# Interface mutations in a minibinder against an SRPBCC family protein

A lone tryptophan, set on a strand, stood out in a binding site otherwise made largely of loops and a short stretch of helix. The target was an SRPBCC family protein from leotiomyceta, and the binder was a helical miniprotein of 83 residues.

Target sequence: MVLEVISSVTEIVNVPIGEVWAVISSFGCERLWFPDMKSVDLKGYGIGSVRTYVFHEPGRIAWERLDYVDVENHVVRFAVFRNDLLTESVGTMKLKALDEGRTAFTWTAEVDLPEGLTKAQLQKELDPMFRGLIHAVAEAVKT

Starting binder sequence: SHAIVKAYFKLQGKPKEERLKAQIAVADQLIAKAKDEDARDLLKVQRAQLRIMELYASGKDYDKEYDEMMKLHEEYEEKQAAQ

Here is the predicted structure of the unmutated complex.
């Protein structure tokens, strides 16, 4: 298995970094911001814990194992398994304060790219999804 | 499983039901060939998900299949937690 960076999306959100961090580091509370999420089941605690996401869309389930958290640098890294795209991937969320009220939010996916598929094919699916997720976090902060 | 993902992209632009049927056929082939029990069990969960999506796309009732998928998923997770 060889992981390659397939998608790396940065969006600027008009939310202070500490507030964005409070949302993305609240593991097990993703129902509050993640679109269409029906339930989250958290097994374990801290690094190595697994979140099971069940969505309202019939049959859609995802698992995420928390692999790394850096509070000082605002980085979260997790392994992702999805039943609608059975390929292993690693997600990284990284925040950087641009100023007191704005945050650069980067969501990166490293994927084990199937032979015969191109990076561009998979990136076209992932980029809009990550932009939507970043803004969903930002909207959850504003409410 | 790369083969199921490749079927998705090969049939991109086709009716969703046709694509899902092709993906299910690939999943069945992979399940039949799987030698690793954990890999086979995960494929069964994915196959169940694909079947629910097919029924949903066809406007058919999927309640029974949903319960079966959740049972397979729970069994898989319990096994992983014990390892």
């Amino acid at each position: 298995m060889v992981l390659e960076v397939i998608s790396s999306v940065t969006e600027i959100v008009n939310v202070p970094i500490g507030e964005v961090w409070a949302v993305i580091s609240s593991f097990g509370c993703e129902r509050l911001w993640f679109p269409d999420m029906k339930s989250v089941d958290l097994k374990g605690y801290g690094i190595g814990s697994v979140r099971t996401y069940v969505f309202h869309e019939p049959g859609r389930i995802a698992w995420e194992r928390l692999d790394y958290v850096d509070v000082e640098n605002h980085v979260v890294r997790f392994a992702v398994f999805r039943n609608d795209l059975l390929t292993e991937s690693v997600g990284t969320m990284k925040l950087k304060a641009l100023d007191e009220g704005r945050t650069a939010f980067t969501w990166t996916a490293e994927v084990d790219l199937p032979e015969g598929l191109t990076k561009a094919q998979l990136q076209k699916e992932l980029d809009p999804m990550f932009r939507g997720l970043i803004h969903a976090v930002a909207e959850a902060v504003k409410t | 499983s790369h083969a199921i993902v490749k079927a998705y992209f090969k049939l991109q632009g086709k009716p969703k039901e046709e694509r899902l049927k092709a993906q299910i056929a690939v999943a069945d082939q992979l399940i039949a060939k799987a030698k690793d029990e954990d890999a086979r069990d995960l494929l069964k969960v994915q196959r169940a998900q694909l079947r629910i999506m097919e029924l949903y796309a066809s406007g058919k009732d999927y309640d029974k299949e949903y319960d079966e998928m959740m049972k397979l998923h729970e069994e898989y997770e319990e096994k992983q937690a014990a390892q």

All structures and binding outcomes were computed, and none was measured experimentally. Each design was built on and compared with the template, meaning the best design up to that point. Mutations always refer to the binder.

## 1. Gln46Tyr

Gln46Tyr, in helix 3, was predicted to be neutral and was not kept. The glutamine had only grazed target Asn83. The variant could not be placed reliably, so the tyrosine's contacts remained unknown.

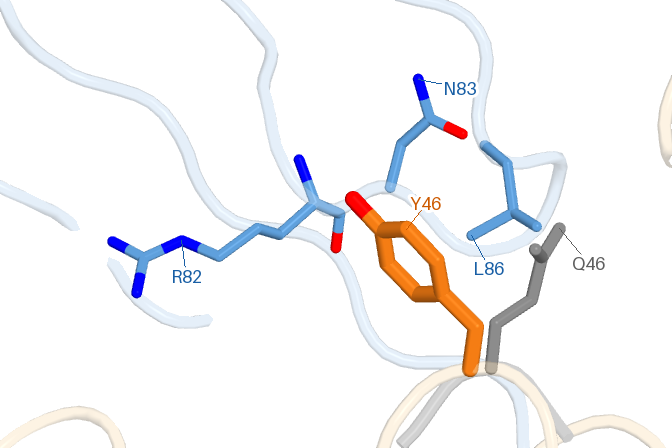
Gln46Tyr near target Arg82, Asn83 and Leu86, with the old side chain gray, the new one orange and target residues blue. In every panel, a dashed line is a polar contact in that particular model; the text counts only contacts that most of the models share.

## 2. Ile52Val

Ile52Val, in helix 3, gave a far better predicted binder and became the template. Both side chains rested against target Pro58 and Gly59. Valine is one carbon smaller and may have let the binder settle better against this loop. Elsewhere, binder Arg19 gained a salt bridge to target Glu125 and binder Gln12 a hydrogen bond to the backbone of target Gln121, although binder His73 lost its hydrogen bond to target Trp63.

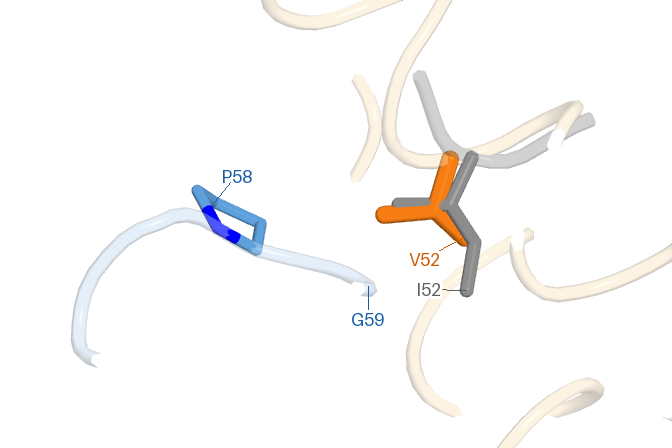
Ile52Val beside target Pro58 and Gly59.

## 3. Gln23Met + Glu77Ile

Gln23Met + Glu77Ile was predicted to diminish binding greatly and was discarded. In helix 2, Gln23 had brushed target Leu85, while methionine found no stable partner. In helix 4, isoleucine exchanged the glutamate's salt bridge to target Arg82 for packing against Lys43, Val50 and Trp63. The lost charge pair was a plausible cause, though not isolated here.

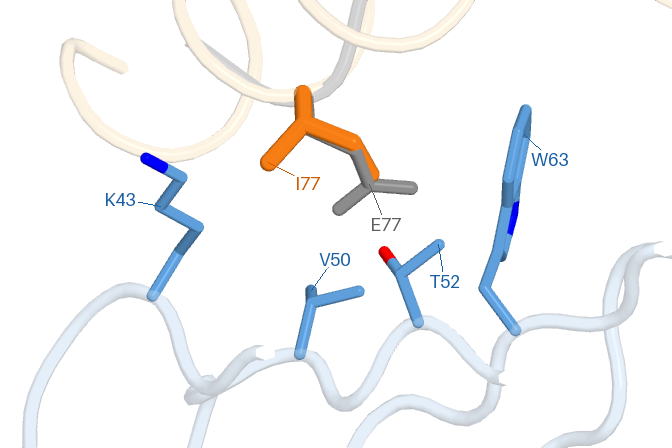
Glu77Ile near target Lys43, Val50 and Trp63, with the old binder laid onto the new pose.

## 4. Arg19Gly + Tyr62Phe

Arg19Gly + Tyr62Phe made a far poorer predicted binder and was rejected. Arg19, in helix 2, had paired with target Glu125, and Tyr62, in a binder loop, had lain against target Pro58. No reliable pose emerged, but glycine cannot form a salt bridge and may also have loosened the helix.

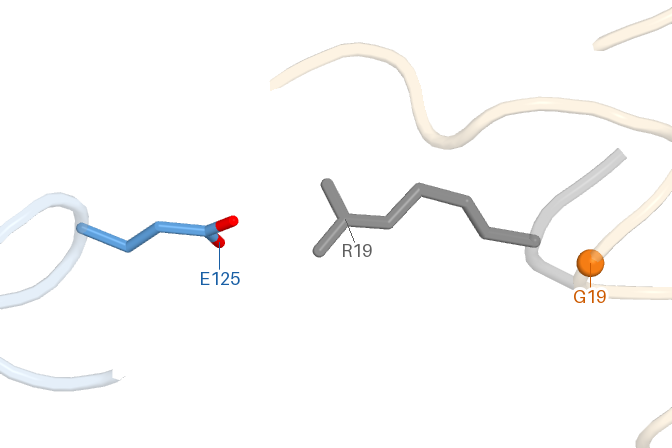
Arg19Gly near target Glu125, with the variant laid onto the template's pose.

## 5. Lys6Leu + Tyr62Phe

Lys6Leu + Tyr62Phe was predicted to be deleterious, so the template stood. Lys6, in helix 1, had lain along target Pro114 and Leu117 and hydrogen-bonded to the Glu115 backbone, whereas leucine met only Gly116. Binder Arg19 also lost its salt bridge. Phenylalanine preserved the contact with target Pro58, which suggested, without proving, that position 6 mattered more.

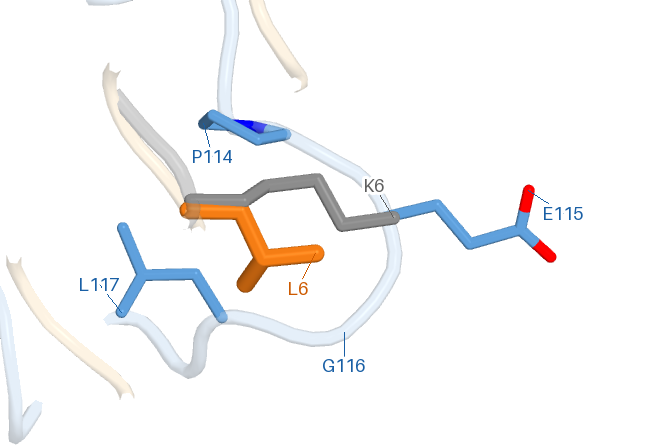
Lys6Leu beside target Pro114, Glu115, Gly116 and Leu117.

## 6. Phe9Tyr + Arg19Tyr

Phe9Tyr + Arg19Tyr was predicted to diminish binding sharply and was dropped. Phe9, in helix 1, had nestled among target Leu117, Gln121, Leu122 and Glu125. The variant's pose was too uncertain to interpret. As in design 4, the binder lost the positive charge facing target Glu125, a possible shared cause.

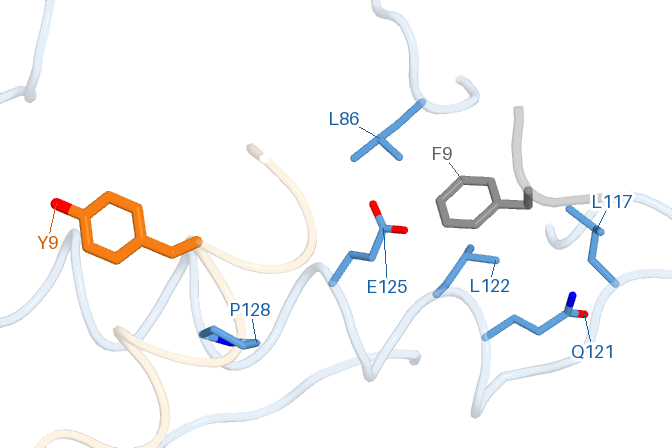
Phe9Tyr near target Leu117, Gln121, Leu122 and Glu125, with the variant laid onto the template's pose.

## 7. Met53Arg + Tyr56His

Met53Arg + Tyr56His, both in helix 3, was predicted to boost binding and became the template. Arginine kept methionine's contact with target Gly59 and added salt bridges to Glu57 and Asp84, though it approached the like-charged Arg60. The smaller histidine retained target Pro58 but no longer reached Glu57. Either mutation could have supplied the gain.

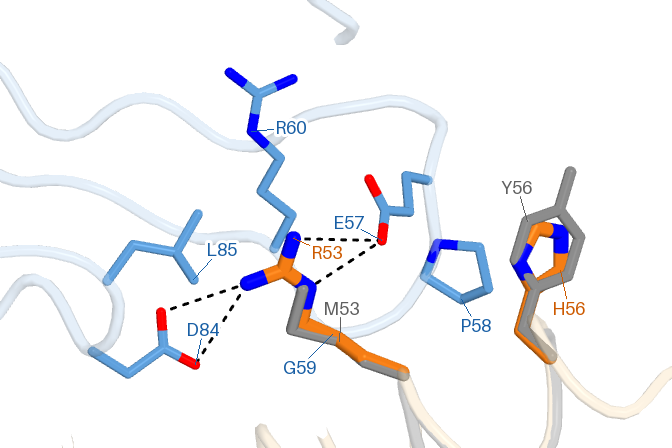
Met53Arg + Tyr56His near target Glu57, Pro58, Gly59, Arg60 and Asp84.

## 8. Glu77Ala

Glu77Ala alone produced a far poorer predicted binder and was not kept. Alanine lost the salt bridge to target Arg82 and made no lasting contact in its place. Farther away, binder Arg19 parted from target Glu125. The glutamate probably anchored helix 4 and helped orient the whole binder, consistent with design 3.

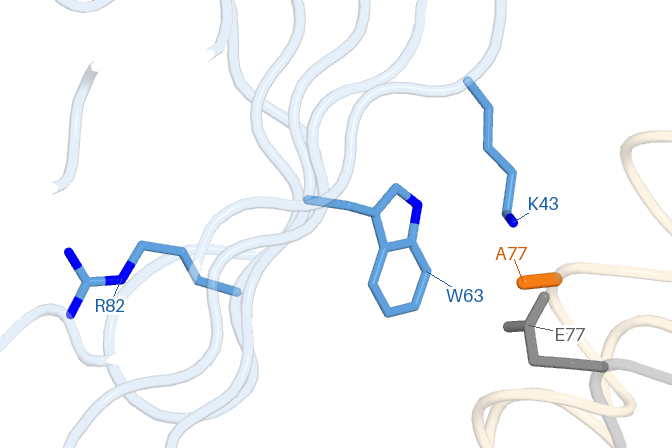
Glu77Ala near target Lys43, Trp63 and Arg82.

## 9. Tyr8Ala + Gln12Asn

Tyr8Ala + Gln12Asn was predicted to be strongly deleterious and was discarded. Tyr8, in helix 1, had covered target Leu85, while Gln12, in the following loop, had hydrogen-bonded to target Glu125 and the Gln121 backbone. Neither replacement held a contact, presumably because both were too short, even though asparagine retained the amide.

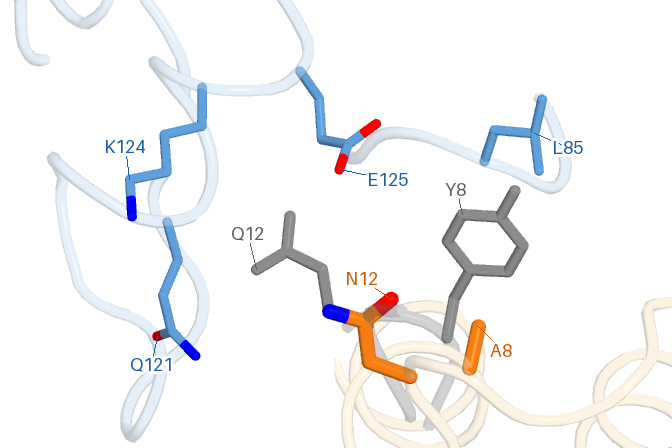
Tyr8Ala + Gln12Asn near target Leu85, Gln121, Lys124 and Glu125.

## 10. His56Leu

His56Leu was predicted to diminish binding greatly, and histidine stayed. Both residues touched target Pro58, so their direct contacts did not explain the result. A small shift in pose may have contributed, since binder Val5 left target Leu85 and binder Arg53 left target Arg60.

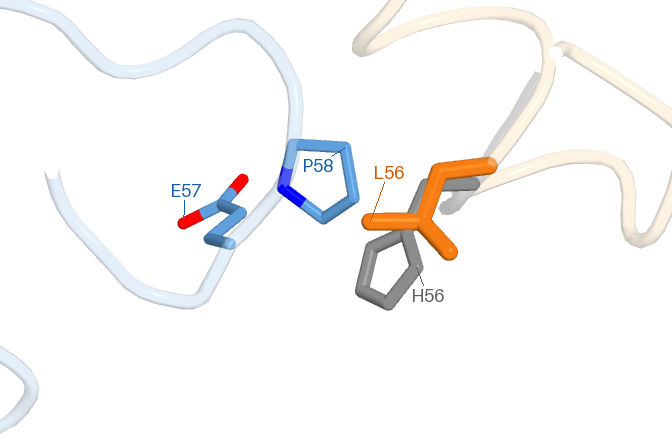
His56Leu beside target Glu57 and Pro58.

## 11. Val52Leu + Arg53His

With Val52Leu + Arg53His, the design was a much poorer predicted binder and was set aside. Leucine still met target Pro58 and Gly59 but, like isoleucine, may have been too bulky. Histidine replaced arginine's salt bridges with hydrogen bonds to target Glu57 and the backbone of Pro58 and Gly59. Binder Tyr66 and Met69 lost touch with that loop, consistent with crowding, although neither mutation was isolated.

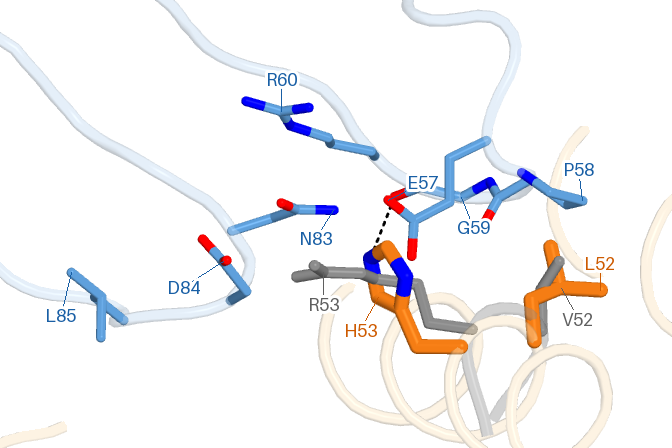
Val52Leu + Arg53His near target Glu57, Pro58, Gly59, Arg60 and Asp84.

## 12. His2Leu + Tyr66Val

His2Leu + Tyr66Val was predicted to be highly deleterious and was rejected. At the start of helix 1, leucine kept the contact with target Pro114 but lost Thr87 and the hydrogen bond to Asp112. In helix 4, valine fell short of target Pro58, which the tyrosine had reached. Either loss could have mattered.

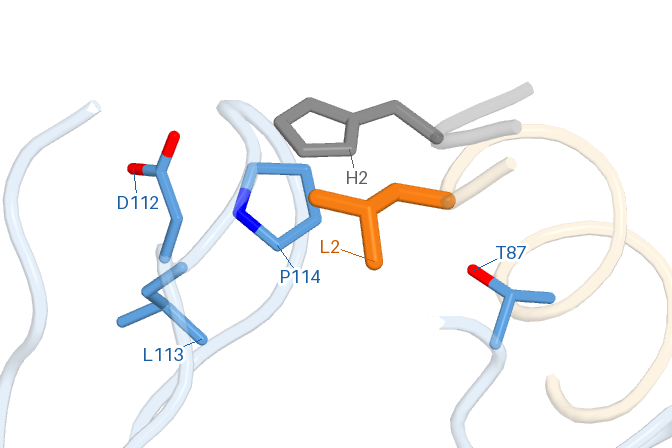
His2Leu near target Thr87, Asp112 and Pro114.

## 13. Phe9Tyr + Arg53Met

Phe9Tyr + Arg53Met yielded a better predicted binder, which became the template. Tyrosine occupied the same patch as phenylalanine, against target Leu117, Gln121, Leu122 and Glu125. Methionine lay against target Gly59 and Arg60, shedding arginine's salt bridges along with its possible repulsion. Binder Gln49 regained a hydrogen bond to the target Gly59 backbone. Credit could not be divided, but the tolerance of Tyr9 here pointed to Arg19Tyr as the likelier liability in design 6.

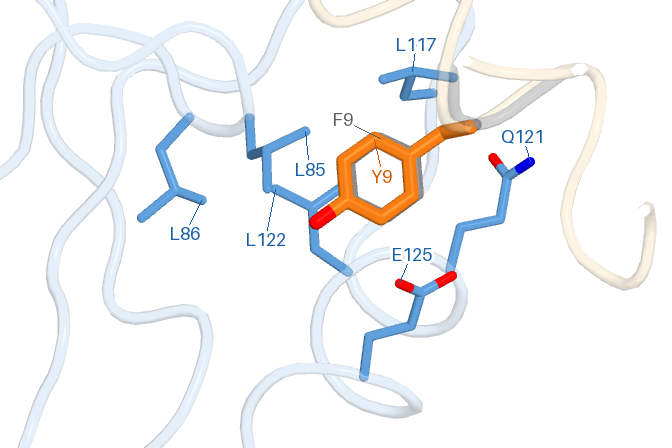
Phe9Tyr among target Leu117, Gln121, Leu122 and Glu125.

## 14. Gln49Glu + Val52Asn

Gln49Glu + Val52Asn, both in helix 3, left predicted binding about unchanged and was not adopted. Glutamate gave up the hydrogen bond to target Gly59 and paired with Arg82, which lost its bridge to binder Glu77. Asparagine touched target Pro58 but not Gly59. Gains and losses may have cancelled.

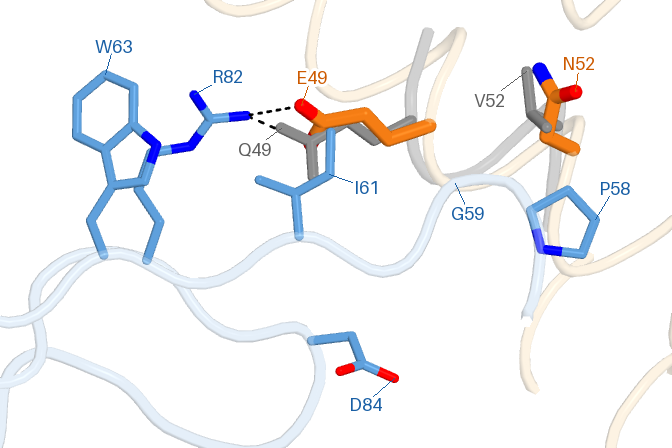
Gln49Glu + Val52Asn near target Pro58, Gly59 and Arg82.

## 15. His2Asn + Tyr8Asn

His2Asn + Tyr8Asn, both in helix 1, gave a poorer predicted binder and was dropped. Asn2 hydrogen-bonded to target Thr87 but lost Asp112 and Pro114, and Asn8 merely skimmed target Leu85. The small amides probably covered this surface less well than the rings had.

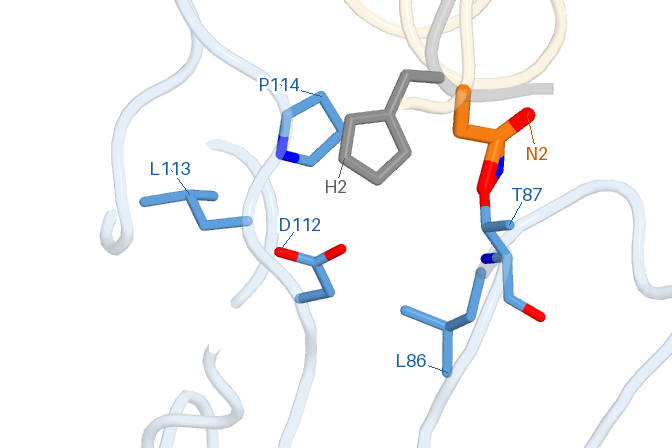
His2Asn near target Thr87, Asp112 and Pro114.

## 16. Lys6Met + Gln49Met

Lys6Met + Gln49Met was predicted to diminish binding severely, leaving the template unchanged. Met6 lay against target Pro114, Gly116 and Leu117, and Met49 against target Ile61, Trp63 and Asn83. This packing apparently could not replace the original hydrogen bonds to the target backbone at Glu115 and Gly59.

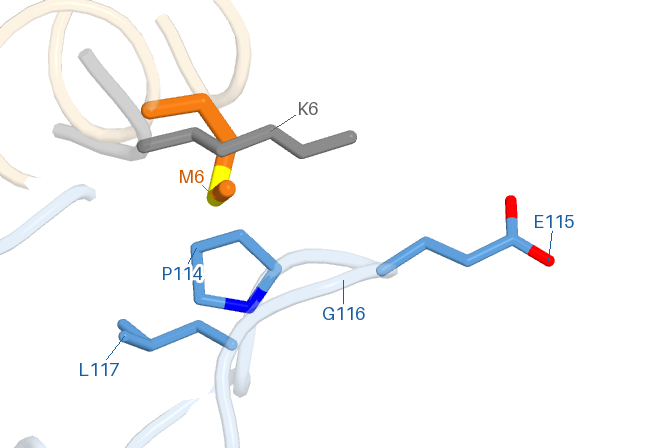
Lys6Met beside target Pro114, Glu115, Gly116 and Leu117.

## 17. Tyr9Ala + Gln46Asn

Tyr9Ala + Gln46Asn was predicted to be strongly deleterious and was discarded. The complex could not be modelled with confidence. Removing the ring from target Leu117 and Leu122 seemed the likelier cause, because binder Gln46 had only brushed target Asp84.

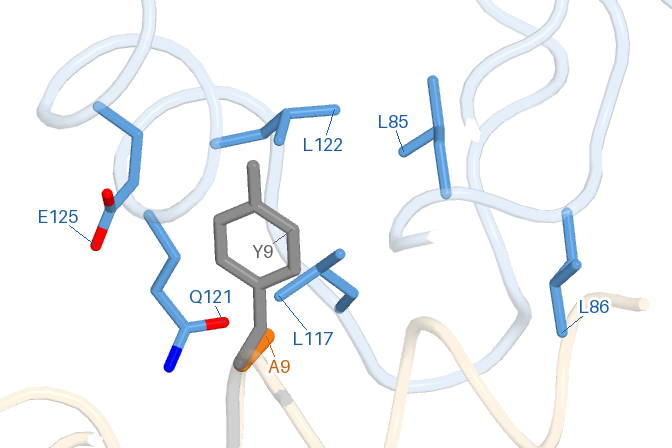
Tyr9Ala near target Leu117, Gln121, Leu122 and Glu125, with the variant laid onto the template's pose.

## 18. His2Arg + Leu50Val

His2Arg + Leu50Val was predicted to be neutral and was not carried forward. Arginine traded histidine's packing against target Thr87 and Pro114 for a salt bridge to Asp112 and a hydrogen bond to the Leu113 backbone. In helix 3, valine lost leucine's contact with target Asp84. These changes may have offset one another.

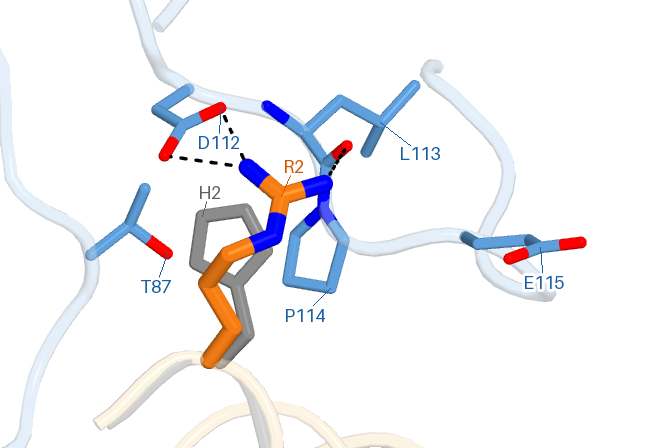
His2Arg near target Thr87, Asp112, Leu113 and Pro114.

## The best design and the target's preferences

Design 13 was the best overall, a far better predicted binder than the start, with a confidently modelled interface. Its net mutations were Phe9Tyr + Ile52Val + Tyr56His.

Final binder sequence: SHAIVKAYYKLQGKPKEERLKAQIAVADQLIAKAKDEDARDLLKVQRAQLRVMELHASGKDYDKEYDEMMKLHEEYEEKQAAQ

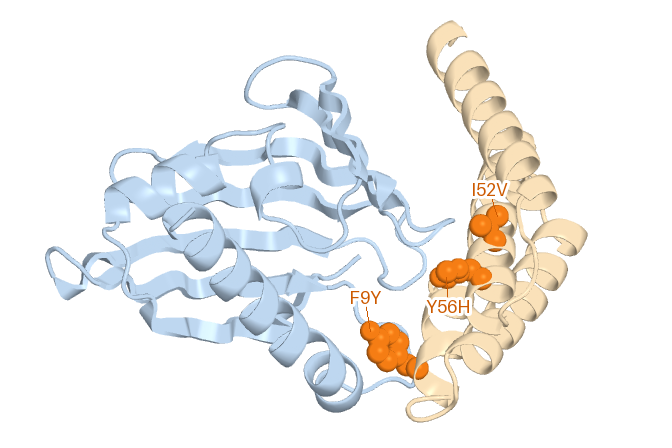
The final complex, with the target pale blue, the binder pale orange and side chains that differ from the start as orange spheres.

Along binder helix 1, the predictions favored a hydrogen-bond donor at position 2 that reached target Asp112, lysine at 6 for the target Glu115 backbone, and aromatic rings at 8 and 9 over target Leu85, Leu117 and Leu122. They also favored long polar side chains as anchors, with binder Gln12 and Arg19 facing target Glu125 and binder Glu77 facing target Arg82.

Around target Pro58 and Gly59, the favored binder carried a compact valine at 52, histidine at 56, a polar residue at 49 and tyrosines at 62 and 66, while position 53 accepted methionine or arginine. The predictions argued against extra bulk at 52, leucine at 56 and leaving target Arg82 without an acidic partner. Less directly, through paired mutations, they also argued against removing binder Arg19, shortening the interface aromatics and exchanging hydrogen-bonding side chains for purely hydrophobic ones.